A protein surface made of a helix end, a short loop and an exposed strand poses a mixed chemical problem: a binder must replace the water around polar backbone groups while accommodating both charged and nonpolar side chains. The site considered here lies on the bacillithiol system redox-active protein YtxJ from Acidobacteriota, and the binder is a 123-residue nanobody.

Target sequence: MSQVSSSPQQTAKFNEVFDAGELEELFARSQAAPVVLFKHSLTCPISAYAYREMSRVSAVAVPEIALIIVQHARATANAIVERTGIRHETPQAIILHRGAPIWSASHYDITIDAVEQAVSDHG

Starting nanobody: EVQLVESGGGVVQPGRSLRLSCAASGFTFDGLADHWVRQAPGKGLEWIGNIRDDGSTSYNPSLKSLVTISRDDSTNTLYLQMNSLRAEDTAIYYCARREARKTSSGVIFSTSWGKGTLVTVSS

Backbone model:
Amino acid sequence: MSQVSSSPQQTAKFNEVFDAGELEELFARSQAAPVVLFKHSLTCPISAYAYREMSRVSAVAVPEIALIIVQHARATANAIVERTGIRHETPQAIILHRGAPIWSASHYDITIDAVEQAVSDHG
Amino acid sequence: EVQLVESGGGVVQPGRSLRLSCAASGFTFDGLADHWVRQAPGKGLEWIGNIRDDGSTSYNPSLKSLVTISRDDSTNTLYLQMNSLRAEDTAIYYCARREARKTSSGVIFSTSWGKGTLVTVSS
Repeated sequence: MSQVSSSPQQTAKFNEVFDAGELEELFARSQAAPVVLFKHSLTCPISAYAYREMSRVSAVAVPEIALIIVQHARATANAIVERTGIRHETPQAIILHRGAPIWSASHYDITIDAVEQAVSDHG
Repeated sequence: EVQLVESGGGVVQPGRSLRLSCAASGFTFDGLADHWVRQAPGKGLEWIGNIRDDGSTSYNPSLKSLVTISRDDSTNTLYLQMNSLRAEDTAIYYCARREARKTSSGVIFSTSWGKGTLVTVSS
């Protein structure tokens, strides 16, 4: 018995964010559609787990994920705290819509299903 | 139920200062931060800044030298001081309170908005 699978759906594309100007553009873009922020630490095993989960999110649900690697852009990670009031954690996913956070999850709460559901429920 | 009412708007000459007030009443779950946001005619929402529960403040970098946010906890009132006003500062100004609720699938945020107060900077 053989079965020919269609091409799998593309997964979300990571776009690394390095500075506060890029972050402000993401807040502006969130006016039109949800924006997913993902704070990641290169040295944290829990963050490695979350990275794998986020890399499997459907591109249909979430075309792009804004990736903030804290070792590359610590000031930008801090700016998210200042702008939103959400305490810093790594890993952490935050969904922005209309210039404001609408959902976040941290550590093992970051799953494919949770992110996709949150975008669908709030997007 | 939280209610937010902005006041202090009106017509002002360029170069002048203006202080806006936002009176809050009602019941809240968890306070995160109180924000000022504005919307110029035909434009999207622009975040001005916030004050957090510990009294610390953060501002949009493009506006940082022109604005100051403060809060009087005894009267439950948020303030926005604006200096050296320009025609481009013409906008409807909103205060907003962000609240958080933990769920099994993450933290959900809700925002209570005021009705807005119009500031027109005109010679």

All structures and binding outcomes described here are computed predictions, not measurements. Numbering is sequential along each chain and follows no antibody scheme. Each mutant is made from, and compared with, the best design so far, called the template.

## Mutant 1

N50E, V107L, F109W and T111I are made together. In the template, Asn50 hydrogen-bonds to the backbone of target Glu82 and Arg83, Val107 pairs its backbone with target Ser104, and Thr111 grazes target Ala100. Phe109 lies against target Ile86 and the strand from Pro101 to Ser104, pairing its backbone with Ile102.

In this binder, the substitutions are predicted to reduce binding greatly. No reliable pose emerges. A glutamate at position 50 may suit the helix-end backbone poorly, but its effect is not isolated.

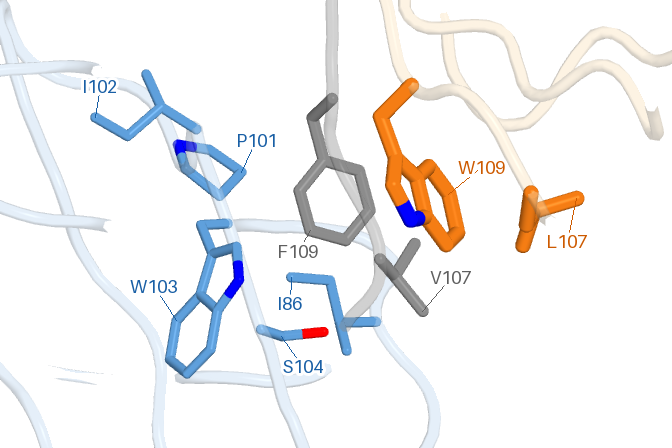
F109W and V107L overlaid on the template pose near target Ile86 and Pro101 to Ser104, with old side chains gray, new ones orange and target residues blue. The close-ups each come from a single predicted structure, whose polar contacts are dashed; the text counts only contacts that most of the models share.

## Mutant 2

S58R replaces a small CDR2 residue that rests against target Glu82. Modelled with the target, the mutant appears to be a much weaker binder. Arginine might seem a natural partner for glutamate, but the complex is too uncertain for contacts to explain the result.

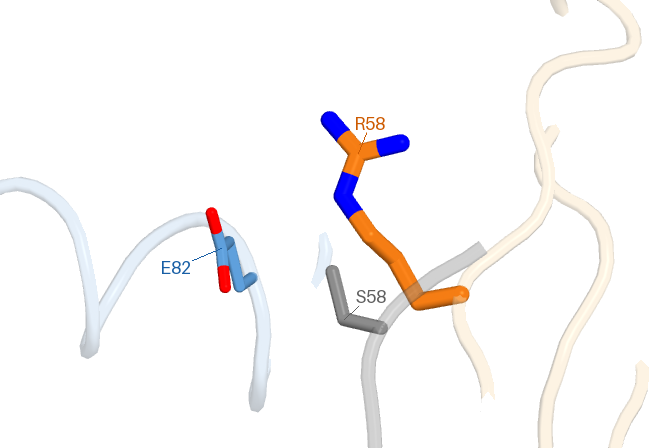
S58R beside target Glu82.

## Mutant 3

F109Y adds a hydroxyl to the CDR3 ring that covers target Ile86 and Pro101 to Ser104. There is reason to expect that binding becomes neither stronger nor weaker. Tyrosine keeps the packing and backbone pairing and adds a hydrogen bond to target Ser104, which may only repay the cost of removing water from the hydroxyl. The template keeps Phe109.

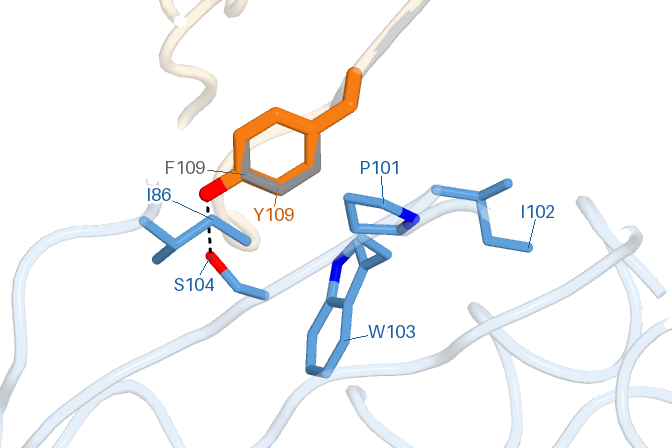
F109Y with target Ile86 and Pro101 to Ser104.

## Mutant 4

This mutant combines R52Y, R98W, V107T and T111S. Arg52 hydrogen-bonds to the backbone of target Glu82, and Arg98 leans on target Pro101. Val107 pairs with target Ser104, while Thr111 skims target Ala100.

Set against the template, the predicted affinity comes out far behind, and the binder cannot be placed with confidence. Loss of the Arg52 bond or crowding by tryptophan could contribute.

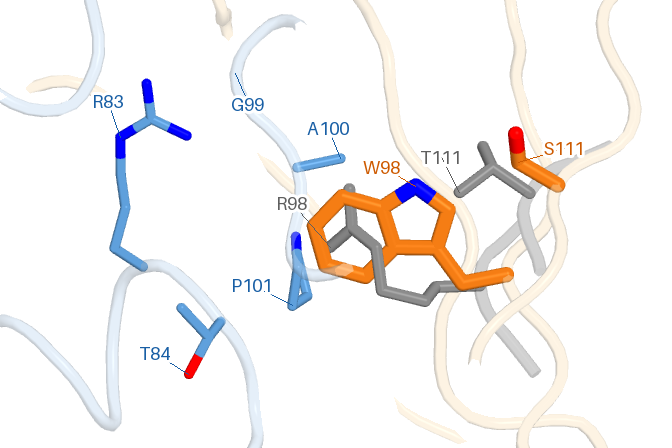
R98W and T111S near target Arg83, Thr84 and Gly99 to Pro101.

## Mutant 5

R52Q, K102R, S105G and F109Q alter CDR2 and CDR3. Arg52 bonds to the target's Glu82 backbone, Lys102 has no lasting contact, the Ser105 backbone bonds to target Trp103, and Phe109 covers the strand.

Once these substitutions are made, the binder is expected to grip far more loosely than the template does. Its position is unresolved. Exchanging a broadly packed ring for a polar amide is one plausible cause.

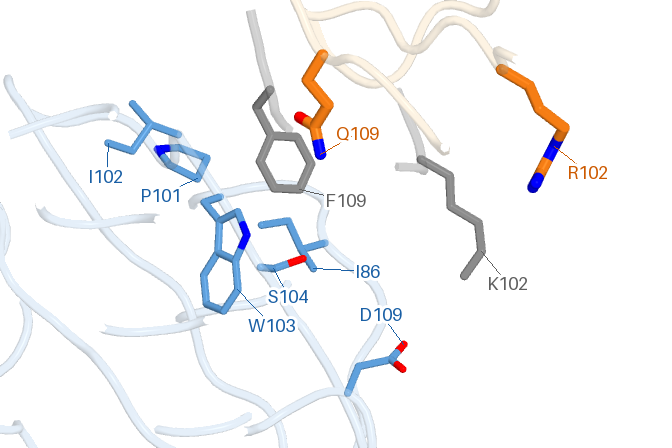
F109Q and K102R overlaid on the template pose, with target Ile86, Pro101 to Ser104 and Asp109.

## Mutant 6

R98L, S105M, G106V and F109I all lie in CDR3. Arg98 contacts target Pro101, Ser105 bonds to target Trp103, Gly106 brushes target Trp103 to Ala105, and Phe109 spans target Ile86 and the strand.

Together they sharply reduce predicted binding, leaving no dependable pose. Isoleucine may not replace a flat ring, and valine may restrict a loop shape that glycine allows, although neither is tested alone.

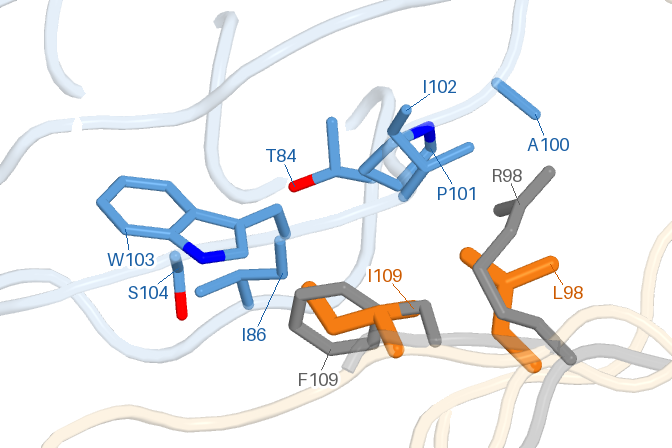
F109I and R98L with target Thr84, Ile86 and Ala100 to Ser104.

## Mutant 7

R98L alone replaces the arginine lying against target Pro101. In the modelled complex, this mutant appears to be a much stronger binder, and it becomes the template.

Leu98 keeps the Pro101 contact. Elsewhere, Arg52 gains packing against target Glu82, and Ser105 loses its bond to target Trp103. A nonpolar side chain probably suits the proline ring and avoids partly burying a charge. The predicted loss in mutant 6 therefore seems to arise from the accompanying substitutions.

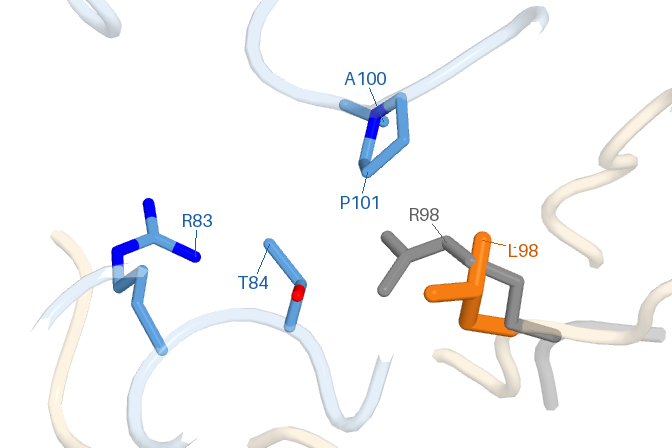
R98L with target Arg83, Thr84, Ala100 and Pro101.

## Mutant 8

F109Y is now made alongside Leu98, with Phe109 still seated on target Ile86 and the strand. There is reason to expect stronger binding, and Tyr109 is carried forward.

Tyrosine again retains the ring's contacts and hydrogen-bonds to target Ser104, while framework Trp47 gains contact with target Glu24. The same hydrogen bond brings no predicted gain in mutant 3, so the value of this substitution apparently depends on the residue at position 98.

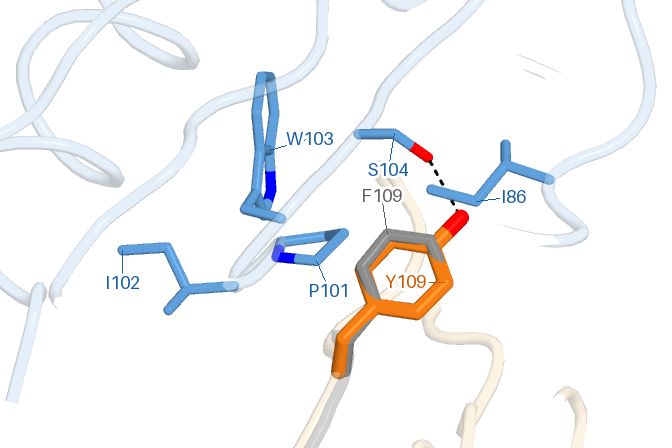
F109Y beside target Ile86 and Pro101 to Ser104.

## Mutant 9

The substitutions are N50R, R52Y, S104R and Y109D. Asn50 and Arg52 bond to the target's helix-end backbone, binder Ser104 lightly touches target Asp109, and Tyr109 covers the strand.

The computed affinity falls far behind that of the template, with no trustworthy pose. Aspartate would put a charge on a largely nonpolar patch, and the CDR2 changes may also disrupt bonding to the helix.

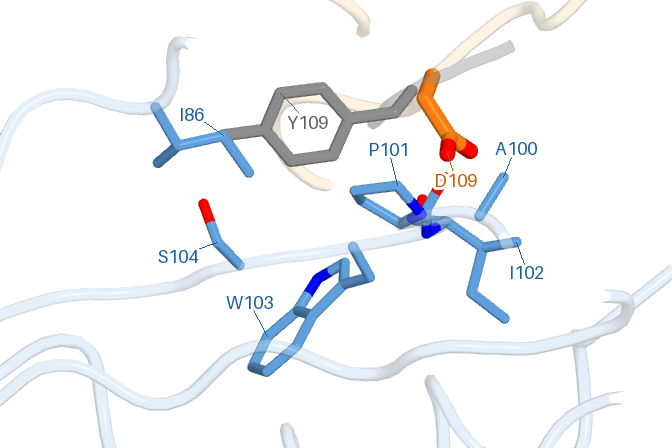
Y109D overlaid on the template pose, with target Ile86 and Ala100 to Ser104.

## Mutant 10

L32G, N50S, R52N and G106E are combined. Leu32 grazes target Thr84 to Ile86, Asn50 and Arg52 bond to the backbone around target Glu82, and Gly106 skims target Trp103 to Ala105.

With these changes, the binder is predicted to hold the target much more loosely, and no clear binding geometry remains. Serine and asparagine can still donate hydrogen bonds but may be too short to reach the helix. The other substitutions could matter as well.

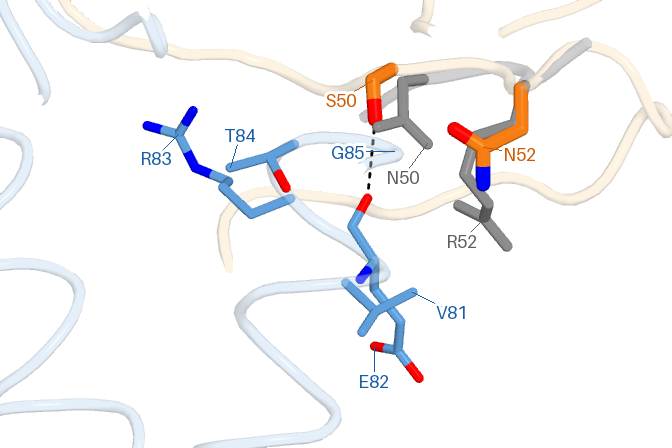
N50S and R52N with target Val81 to Gly85.

## Mutant 11

A100E changes binder Ala100, a CDR3 residue without a persistent target contact. In this binder, it leaves predicted binding essentially unaltered. Glu100 likewise finds no steady partner, which probably explains the tolerance, although Leu98 gains contact with target Thr84. The template is unchanged.

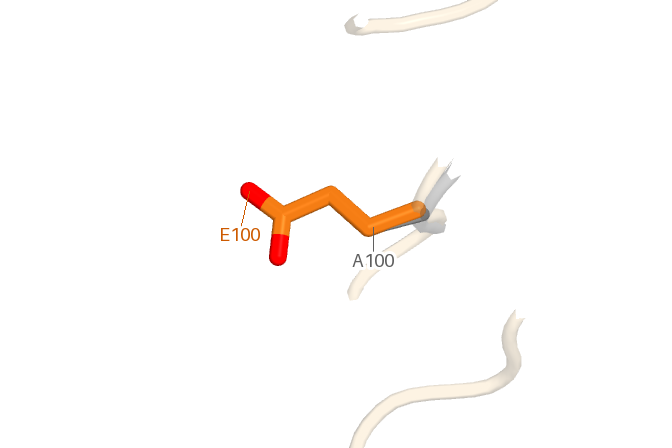
A100E in the binder, with no target residue near enough to be drawn.

## Mutant 12

L32W, A33G, G106A and Y109W span CDR1 and CDR3. Leu32 and Ala33 make glancing contact around target Thr84, as Gly106 does around target Trp103. Tyr109 lies along the strand and bonds to target Ser104.

The modelled mutant appears to be a weaker binder and is not retained. Trp32 meets target Gly85, Ala106 meets target Trp103, and Ser105 meets target Asp109. Trp109 preserves the hydrogen bonding but no longer packs against target Ser104, and Arg52 loses its packing with target Glu82 and Gly85. The larger rings may shift the binder enough to outweigh the new contacts.

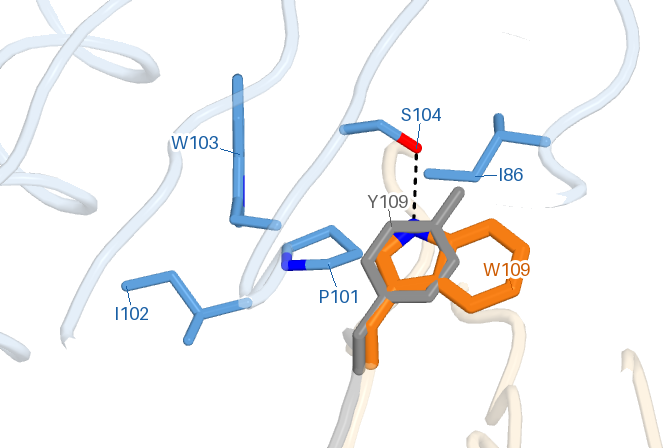
Y109W with target Ile86 and Pro101 to Ser104.

## Mutant 13

This mutant carries R52L, S58H, L98A and Y109K. Arg52 and Ser58 contact target Glu82, Leu98 rests on target Pro101, and Tyr109 covers target Ile86 and the strand.

Its predicted affinity trails the template's by a wide margin, and its pose is uncertain. Leucine cannot make arginine's side-chain hydrogen bond, alanine offers little surface and lysine replaces a ring with a charge, so several causes are possible.

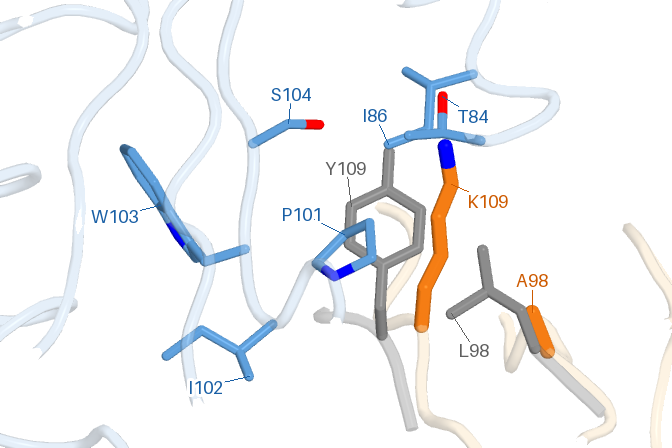
Y109K and L98A overlaid on the template pose, with target Thr84, Ile86 and Pro101 to Ser104.

## Mutant 14

S58R is made in the template bearing Leu98 and Tyr109, where Ser58 still touches target Glu82. The resulting binder is expected to grip far more loosely, so Ser58 stays.

Arg58 packs against target Glu82 and forms a salt bridge with it. Arg52 gains a bond to the backbone of target Val81 but loses its packing against target Gly85. These contacts do not readily explain so large a loss, and they show that a new salt bridge need not improve a prediction.

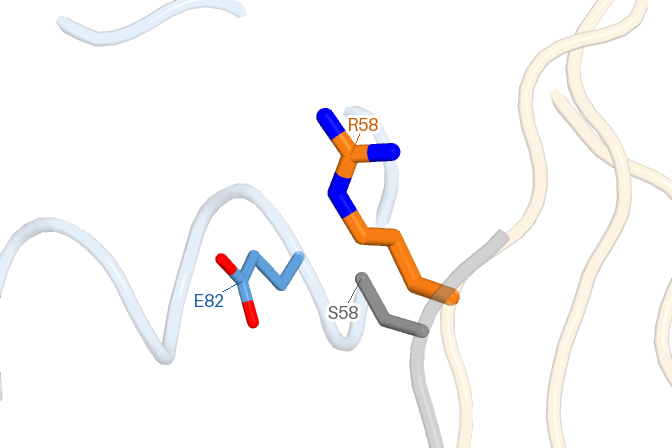
S58R next to target Glu82.

## Mutant 15

S58K, L98D, S104F and Y109R are introduced together. Ser58 contacts target Glu82, Leu98 contacts target Pro101, binder Ser104 grazes target Asp109, and Tyr109 lies on the strand.

The combination greatly reduces computed binding and yields no credible pose. Charges at positions 98 and 109 would probably be costly to bury, though the individual effects cannot be separated.

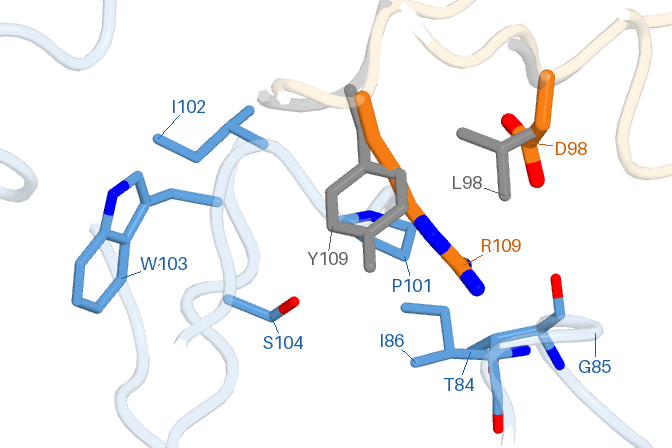
Y109R and L98D overlaid on the template pose, with target Thr84 to Ile86 and Pro101 to Ser104.

## Mutant 16

L98F, A100E, S105G and S110R all fall in CDR3. Leu98 sits against target Pro101, and Ser105 brushes target Trp103, Ala105 and Asp109. Binder Ala100 and Ser110 have no stable contacts with the target.

Modelled in the complex, the mutant appears to be a stronger binder and becomes the template. Phe98 reaches target Thr84 and Ala100 as well as Pro101. Leu32 now packs against target Ile86, and Thr111 against target Ala100. Gly105 remains peripheral, and Glu100 and Arg110 find no steady partner. Fuller packing by Phe98 is a plausible explanation, but the gain belongs to the substitutions as a group.

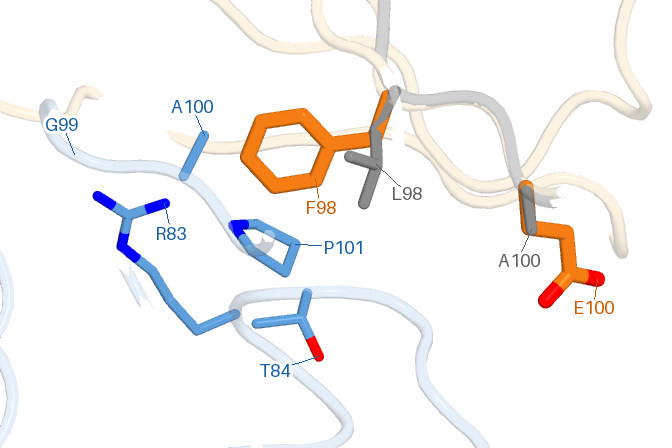
L98F and A100E with target Arg83, Thr84 and Gly99 to Pro101.

## The resulting design

Mutant 16 is the best design overall and is predicted to bind far better than the starting nanobody, with a confidently modelled interface. It differs from the start by R98F, A100E, S105G, F109Y and S110R.

Final sequence: EVQLVESGGGVVQPGRSLRLSCAASGFTFDGLADHWVRQAPGKGLEWIGNIRDDGSTSYNPSLKSLVTISRDDSTNTLYLQMNSLRAEDTAIYYCARFEERKTSGGVIYRTSWGKGTLVTVSS

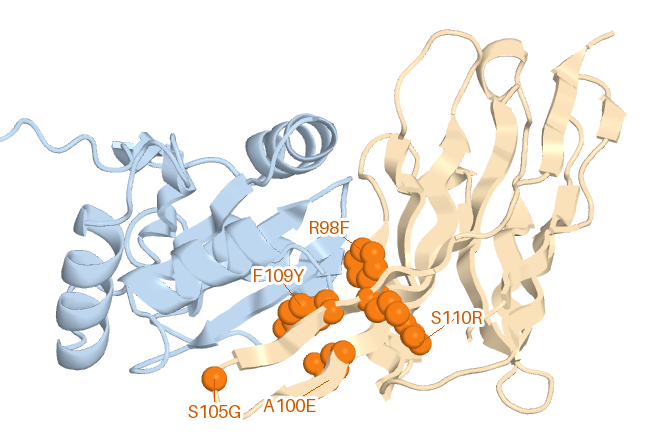
The whole final complex, with the target pale blue, the binder pale orange and side chains that differ from the start shown as orange spheres.

The predictions favor a CDR3 that combines nonpolar packing with backbone pairing. Position 98 prefers a hydrophobic side chain against target Pro101: leucine clearly improves on arginine, and phenylalanine features in the best design. Position 109 suits an aromatic ring over target Ile86 and the strand, with tyrosine matching or surpassing phenylalanine according to context. The backbones of binder residues 107 and 109 pair with target Ser104 and Ile102, respectively.

At the helix end, the favored designs keep Asn50 and Arg52 as hydrogen-bond donors to the target backbone, supported by packing from Leu32, Trp47 and a small Ser58. The predictions argue directly against arginine at position 58, despite the nearby target glutamate. Less directly, because the evidence comes mostly from combined substitutions, they argue against charge at 98 or 109, loss of the ring at 109, and replacement of Asn50 or Arg52.